Side-chain replacements in a minibinder against a cupin protein

The target was a quercetin dioxygenase-like cupin family protein from Thermodesulfitimonas autotrophica.

Target sequence: MFVGHVREKEEATVNLPGAAGVTKQSLIGPAEGWAGWVMRQFTLAPGGFTPRHQHPWPHINYVVAGAGQLYLEAQEYQLEPGTIAYIPGGAEHQFLNTGTKALIFLCIVPEEGDK

Starting binder: MRKKVVEAFEKAKSPDDVIARLKRLARETGVPESLILNMAYWYARDRGDPNAEKYEEAMEEAAEREYR

Predicted structure:
Amino acid sequence: MFVGHVREKEEATVNLPGAAGVTKQSLIGPAEGWAGWVMRQFTLAPGGFTPRHQHPWPHINYVVAGAGQLYLEAQEYQLEPGTIAYIPGGAEHQFLNTGTKALIFLCIVPEEGDK
Amino acid sequence: MRKKVVEAFEKAKSPDDVIARLKRLARETGVPESLILNMAYWYARDRGDPNAEKYEEAMEEAAEREYR
């Protein structure tokens, strides 16, 4: 069992090609006793963006704070706190912070997607 | 912002002119160059523009300066 706060989790810069201004925190996964899945938090600085890419595993997203855009399969969705998304395996997507404050969202993936 | 990126392509005389116009747009709006250039890269790539990689290189160069 585990109870904690995101401030306790190490922030890592995401150094992938095609990304900028992105940090990631692994929050709850197998190390905390949750087998099979990982909940991560991403923080995009103003003007930050994830790569526009696809992968075989799906993920679930929940926007915690800020505003921005989600590109998903050739469509654009506006993000605000409380936005939820299910991105199936193989779907091309990108998160972009088009605002002036941090964009913060959760990302739940199967364990094989936590890379 | 996307409309302004498209407008830069429509008005530019060369890939270098696109980049110059987008860098000016970044200064005028306060939006980081890397975000604007990322939009330009994908706009170009989605349309099969043979110069798309030039915008990607400009985006990466800007991101290096902005987020070291």
């Amino acid at each position: 069992m585990f109870v904690g706060h995101v401030r306790e989790k190490e922030e890592a810069t995401v150094n992938l090609p095609g990304a900028a201004g992105v940090t990631k925190q692994s929050l709850i996964g197998p190390a905390e006793g949750w087998a099979g899945w990982v909940m991560r938090q991403f923080t995009l600085a103003p003007g930050g963006f994830t790569p526009r890419h696809q992968h075989p595993w799906p993920h679930i997203n929940y926007v915690v704070a800020g505003a921005g855009q989600l590109y998903l399969e050739a469509q654009e969705y506006q993000l605000e706190p409380g936005t939820i998304a299910y991105i199936p395996g193989g779907a091309e997507h990108q998160f972009l912070n088009t605002g002036t404050k941090a964009l913060i969202f959760l990302c739940i993936v199967p364990e094989e997607g936590d890379k | 912002m996307r409309k302004k990126v498209v407008e830069a392509f429509e008005k530019a005389k060369s890939p270098d002119d696109v980049i110059a116009r987008l860098k000016r747009l970044a200064r005028e709006t306060g939006v980081p160059e890397s975000l604007i250039l990322n939009m330009a890269y994908w706009y170009a790539r989605d349309r099969g523009d043979p110069n798309a990689e030039k915008y990607e290189e400009a985006m990466e160069e800007a991101a290096e300066r902005e987020y070291r």

All structures and outcomes described here were computed, and none was tested by experiment.

The first trial made the replacement Ser34→Tyr in the binder's third helix, where serine lay against the target's Phe49. With this change, the predicted interaction was severely undermined. No reliable binding arrangement emerged, perhaps because a bulky ring could not fit so close to Phe49. The starting binder remained the working design.

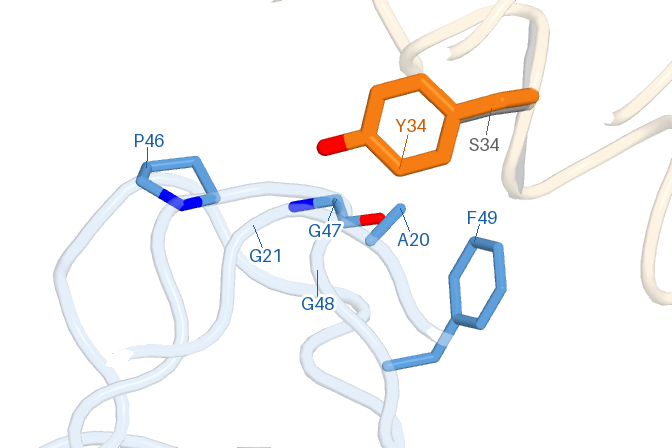
Ser34→Tyr is overlaid on the earlier pose near target Gly47 and Phe49, with the old side chain gray, the new one orange and target residues blue. In every panel, a dashed line is a polar contact in that particular model; the text counts only contacts that most of the models share.

The second trial combined Arg2→Leu + Tyr67→Met. Arg2, in the binder's first helix, formed a salt bridge with target Glu76. Tyr67, in the binder's terminal loop, rested on the target's Ala20 and Gly21 and hydrogen-bonded to its Pro46 backbone. Computationally, the variant bound far less favorably than the working design. Its placement was uncertain, and either the lost charge or the lost ring could have been responsible.

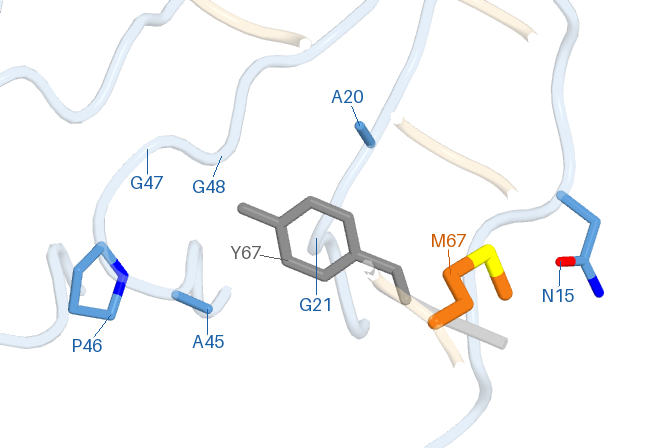
Tyr67→Met is overlaid on the earlier pose near target Ala20, Gly21 and Pro46.

Leu35→Tyr + Met39→Lys altered the binder's third helix. Leu35 nestled among the target's Gly47, Phe49, Leu96 and Thr98, while Met39 only grazed the last two. This form was predicted to perform much worse against the target. No dependable pose was found; extra bulk, or a charge beside this largely nonpolar patch, may have disrupted the fit.

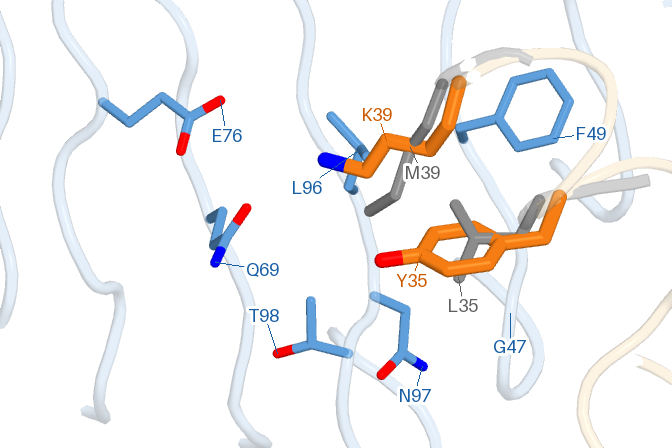
Leu35→Tyr + Met39→Lys is shown near target Phe49, Leu96 and Thr98.

Arg2→Lys + Asp46→Glu changed the binder residues that formed salt bridges with the target's Glu76 and Arg52, respectively. Once these replacements were made, the modelled interaction was weakened. Both bridges survived, but the binder's Leu35 lost contact with target Thr98. Altered side-chain reach may have shifted the binder even though the charges were conserved.

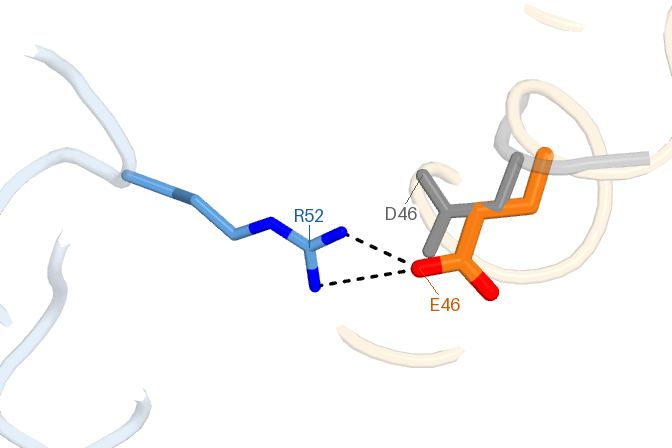
Asp46→Glu is shown with target Arg52.

Pro32→Lys lay in the loop before the binder's third helix, where proline touched target Gly47. The binder carrying it was computed to bind more favorably than the working design. Lysine kept the same contact, so the contacts did not explain the gain, although a less constrained loop might have helped. This variant became the working design.

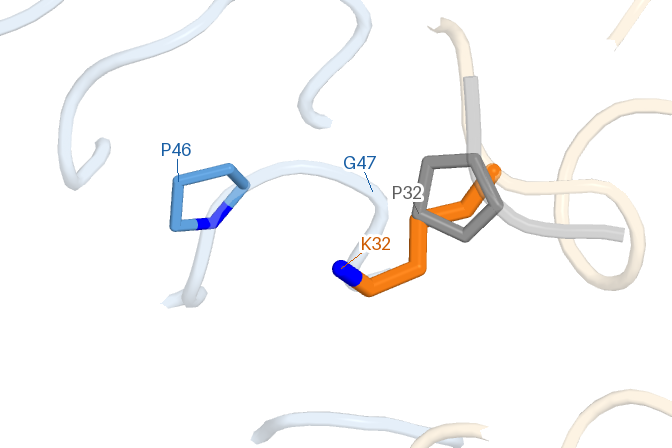
Pro32→Lys is shown beside target Pro46 and Gly47.

Leu35→Gln + Asp46→Glu replaced the binder's leucine on the patch around target Phe49 and its aspartate paired with target Arg52. In the prediction, this form performed far worse than the working design and could not be placed with confidence. A polar amide probably suited the patch poorly, but the glutamate may also have contributed.

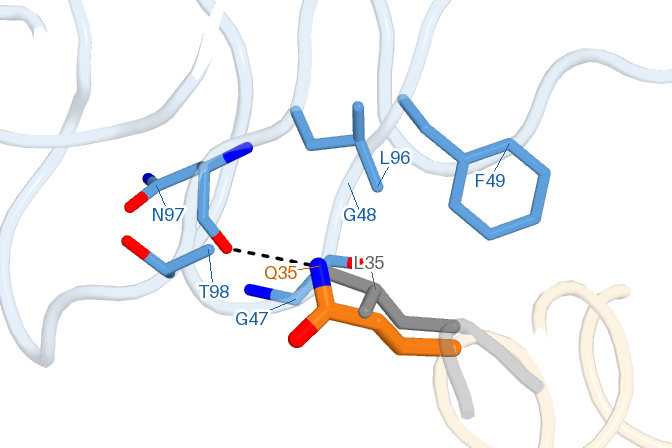
Leu35→Gln is shown near target Gly47, Phe49, Leu96 and Thr98.

Tyr67→Asp removed the binder ring that lay on the target's Ala20 and Gly21 and now hydrogen-bonded to its backbone at Pro46, Gly47 and Gly48. The computed interaction was greatly weakened, with no credible pose. Small residues leave a loop's backbone exposed for a flat ring to cover, a role that a short, charged aspartate probably could not fill.

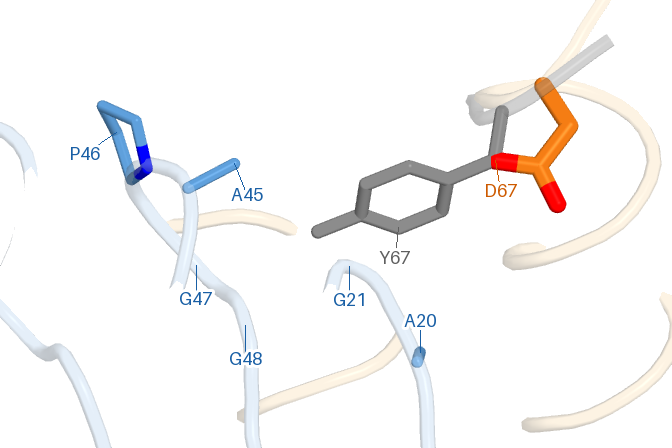
Tyr67→Asp is overlaid on the earlier pose near target Ala20, Gly21 and Pro46 through Gly48.

The next trial was Met39→Pro + Tyr67→Phe. The binder's Met39 now leaned on target Leu96, and its Tyr67 touched both target loops just described. Computationally, this variant bound much less favorably than the working design. Phenylalanine gave up the hydrogen bonds but lay against the target's Ala20, Gly21, Ala45, Gly47 and Gly48. Proline made no lasting contact, and the binder's Leu35 lost target Phe49. A helix distorted by proline was a plausible cause, though the pair did not isolate it.

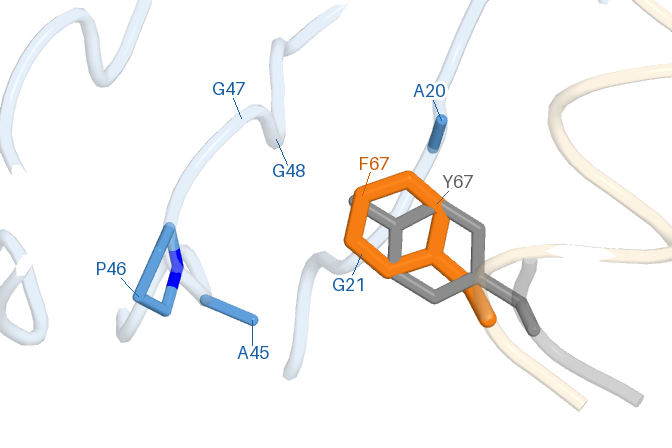
Tyr67→Phe is shown among target Ala20, Gly21, Ala45, Gly47 and Gly48.

Arg2→Ala shortened a binder side chain that, in the working design, only brushed target Glu76. The alanine form was predicted to perform far worse and had no trustworthy pose. So light a contact hardly explained the loss, though attraction between the opposite charges may have helped orient the binder.

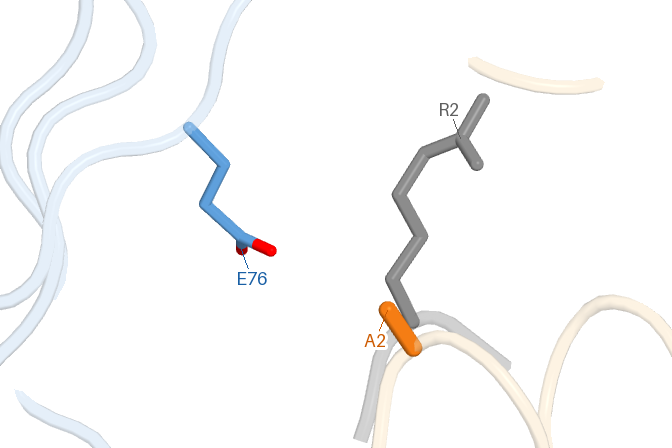
Arg2→Ala is overlaid on the earlier pose near target Glu76.

Asn38→Asp changed a residue in the binder's third helix that pressed against target Phe49 and hydrogen-bonded to target Gln94. With this replacement, the modelled interaction was badly undermined, and the binder's position became uncertain. Aspartate has nearly the same shape, so the likely cause was the loss of a hydrogen-bond donor or a negative charge beside the aromatic ring.

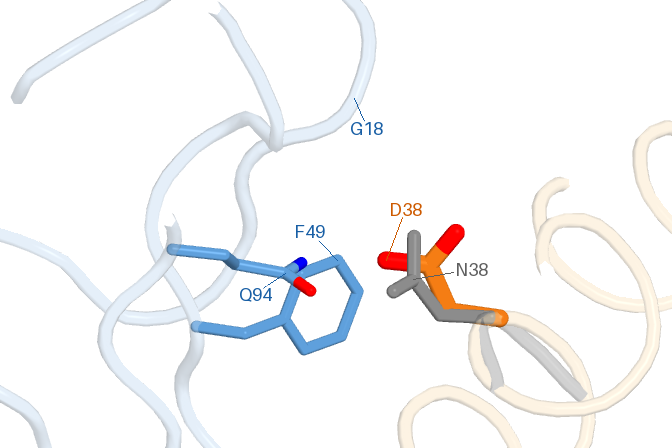
Asn38→Asp is overlaid on the earlier pose near target Phe49 and Gln94.

Leu35→Arg returned to the binder position enclosed by the target's Gly47, Phe49, Leu96 and Thr98. The variant was computed to bind far less favorably than the working design, without a reliable pose. As a single replacement, it showed that this position mattered in itself, probably because a long, charged side chain could not pack as leucine did.

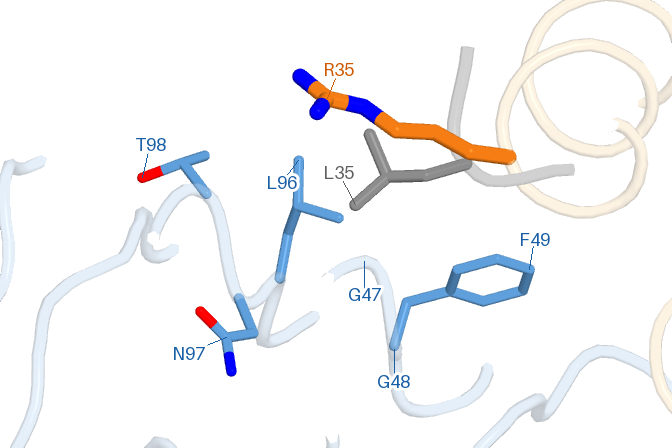
Leu35→Arg is shown near target Gly47, Phe49, Leu96 and Thr98.

Leu35→Asn + Trp42→Asp changed the same leucine and a binder tryptophan, farther along the helix, that lay against target Arg52. Against the target, this form fared much worse in the prediction. No convincing complex formed. Although aspartate could in principle pair with arginine, both replacements removed hydrophobic surface, and their effects could not be separated.

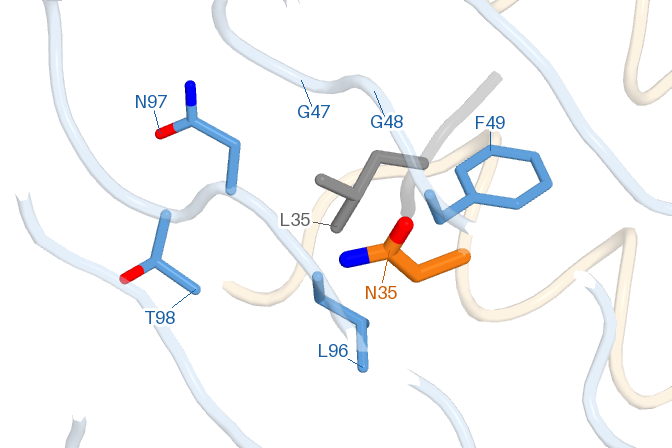
Leu35→Asn is shown near target Gly47, Phe49, Leu96 and Thr98.

Glu10→Lys + Tyr67→Phe involved a glutamate in the binder's first helix, which had no persistent target contact, and the tyrosine spanning the target's loops. Once both were replaced, the predicted interaction was strengthened. Lys10 also made no lasting contact, while Phe67 again covered the target's Ala20, Gly21, Ala45, Gly47 and Gly48. The hydroxyl thus appeared dispensable, which pointed to proline in the earlier pairing. The gain could have come from ring packing, altered charge or both, and both replacements entered the working design.

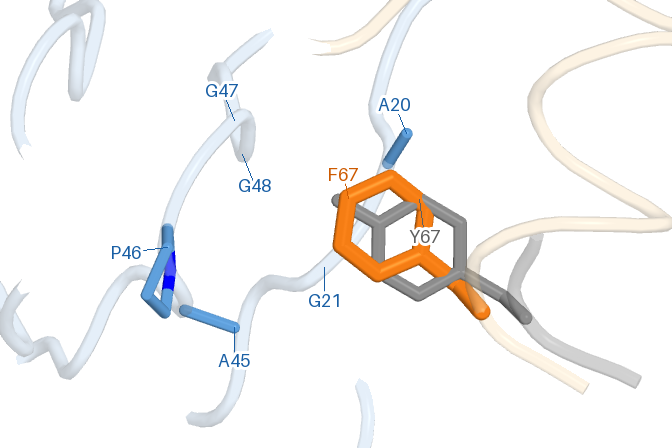
Tyr67→Phe is shown with target Ala20, Gly21 and Ala45 through Gly48.

Leu35→Arg + Phe67→Leu replaced the binder's leucine beside target Phe49 and its ring across the target's loops. Computationally, the variant bound far less favorably than the working design and found no dependable pose. Arginine alone had already caused such a loss, so little could be learned about leucine at position 67.

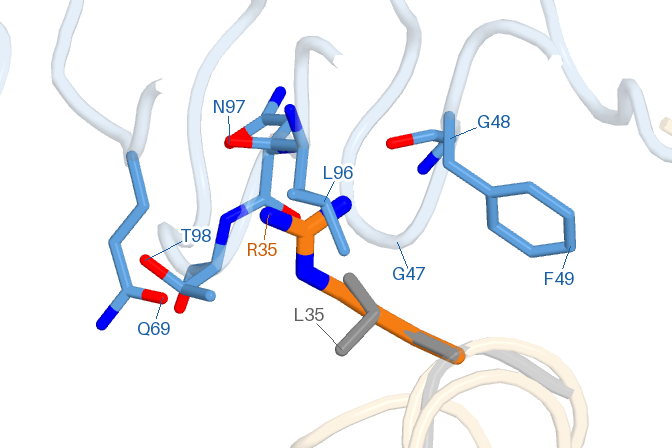
Leu35→Arg is overlaid on the earlier pose near target Phe49, Leu96 and Thr98.

Ser34→Ala revisited the binder's serine against target Phe49. This form was predicted to perform better than the working design. Alanine kept the contact, and the likely advantage was a small, nonpolar side chain that favors helices and fitted where tyrosine apparently had not. The replacement was carried forward.

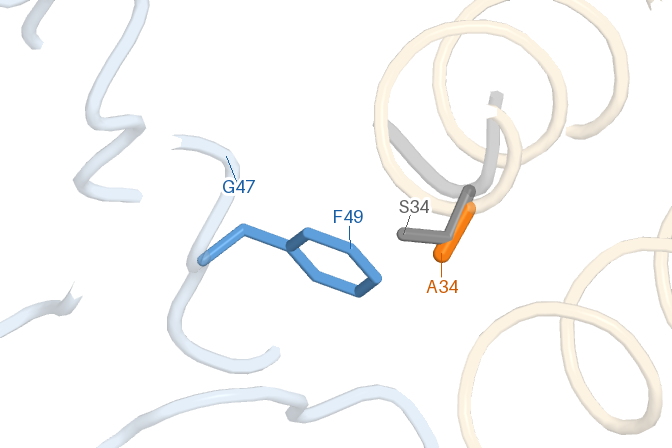
Ser34→Ala is shown beside target Gly47 and Phe49.

Met39→Ile changed a binder residue that now only skimmed the target's Gln69, Leu96 and Thr98. With it, the modelled interaction stayed about as strong as in the working design. Isoleucine settled against target Leu96, while the binder's Phe67 lost target Ala45, changes that may have offset each other. Methionine was retained.

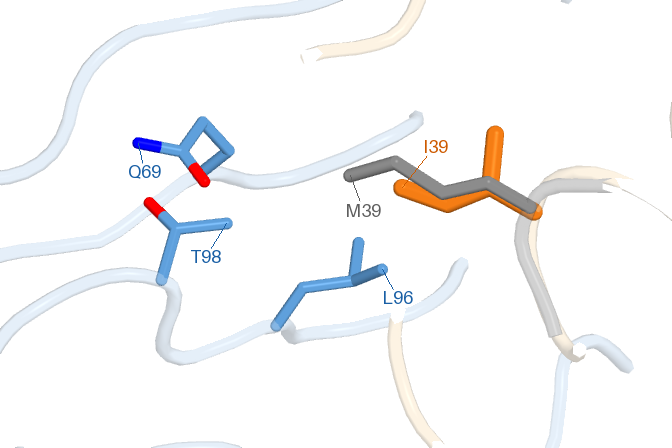
Met39→Ile is shown near target Gln69, Leu96 and Thr98.

The best design overall carried Glu10→Lys + Pro32→Lys + Ser34→Ala + Tyr67→Phe. It was predicted to bind far better than the starting binder, with a confidently modelled interface.

Final binder: MRKKVVEAFKKAKSPDDVIARLKRLARETGVKEALILNMAYWYARDRGDPNAEKYEEAMEEAAEREFR

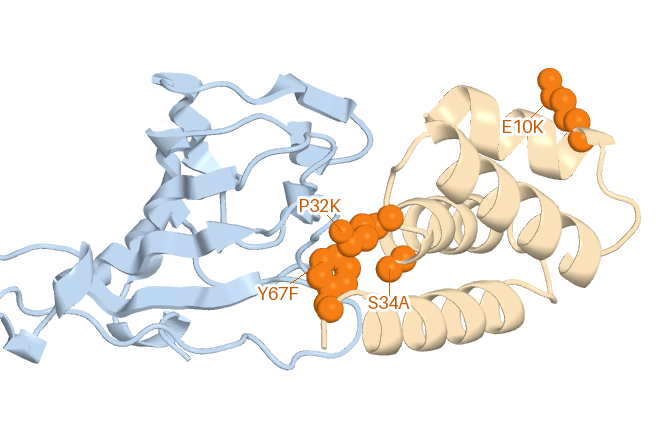
The final complex is shown with the target pale blue, the binder pale orange and the side chains that differ from the start as orange spheres.

For this target, the predictions favored a binder helix fitted closely around the target's Phe49, with a small alanine at binder position 34, a hydrophobic leucine at 35 and a neutral, hydrogen-bonding asparagine at 38. They also favored an aromatic ring at binder position 67 across the target's glycine-containing loops, arginine at 2 facing target Glu76, and lysine over proline at 32. The binder's Trp42 and Asp46 met target Arg52, and its Met59 touched target Phe49, although none was tested alone. Binder position 39 accepted methionine or isoleucine. The predictions argued against bulk at 34, charge at 35, aspartate at 38 or 67 and alanine at 2. On the weaker evidence of paired replacements, they also disfavored polar or larger residues at 35 and proline within the contact helix.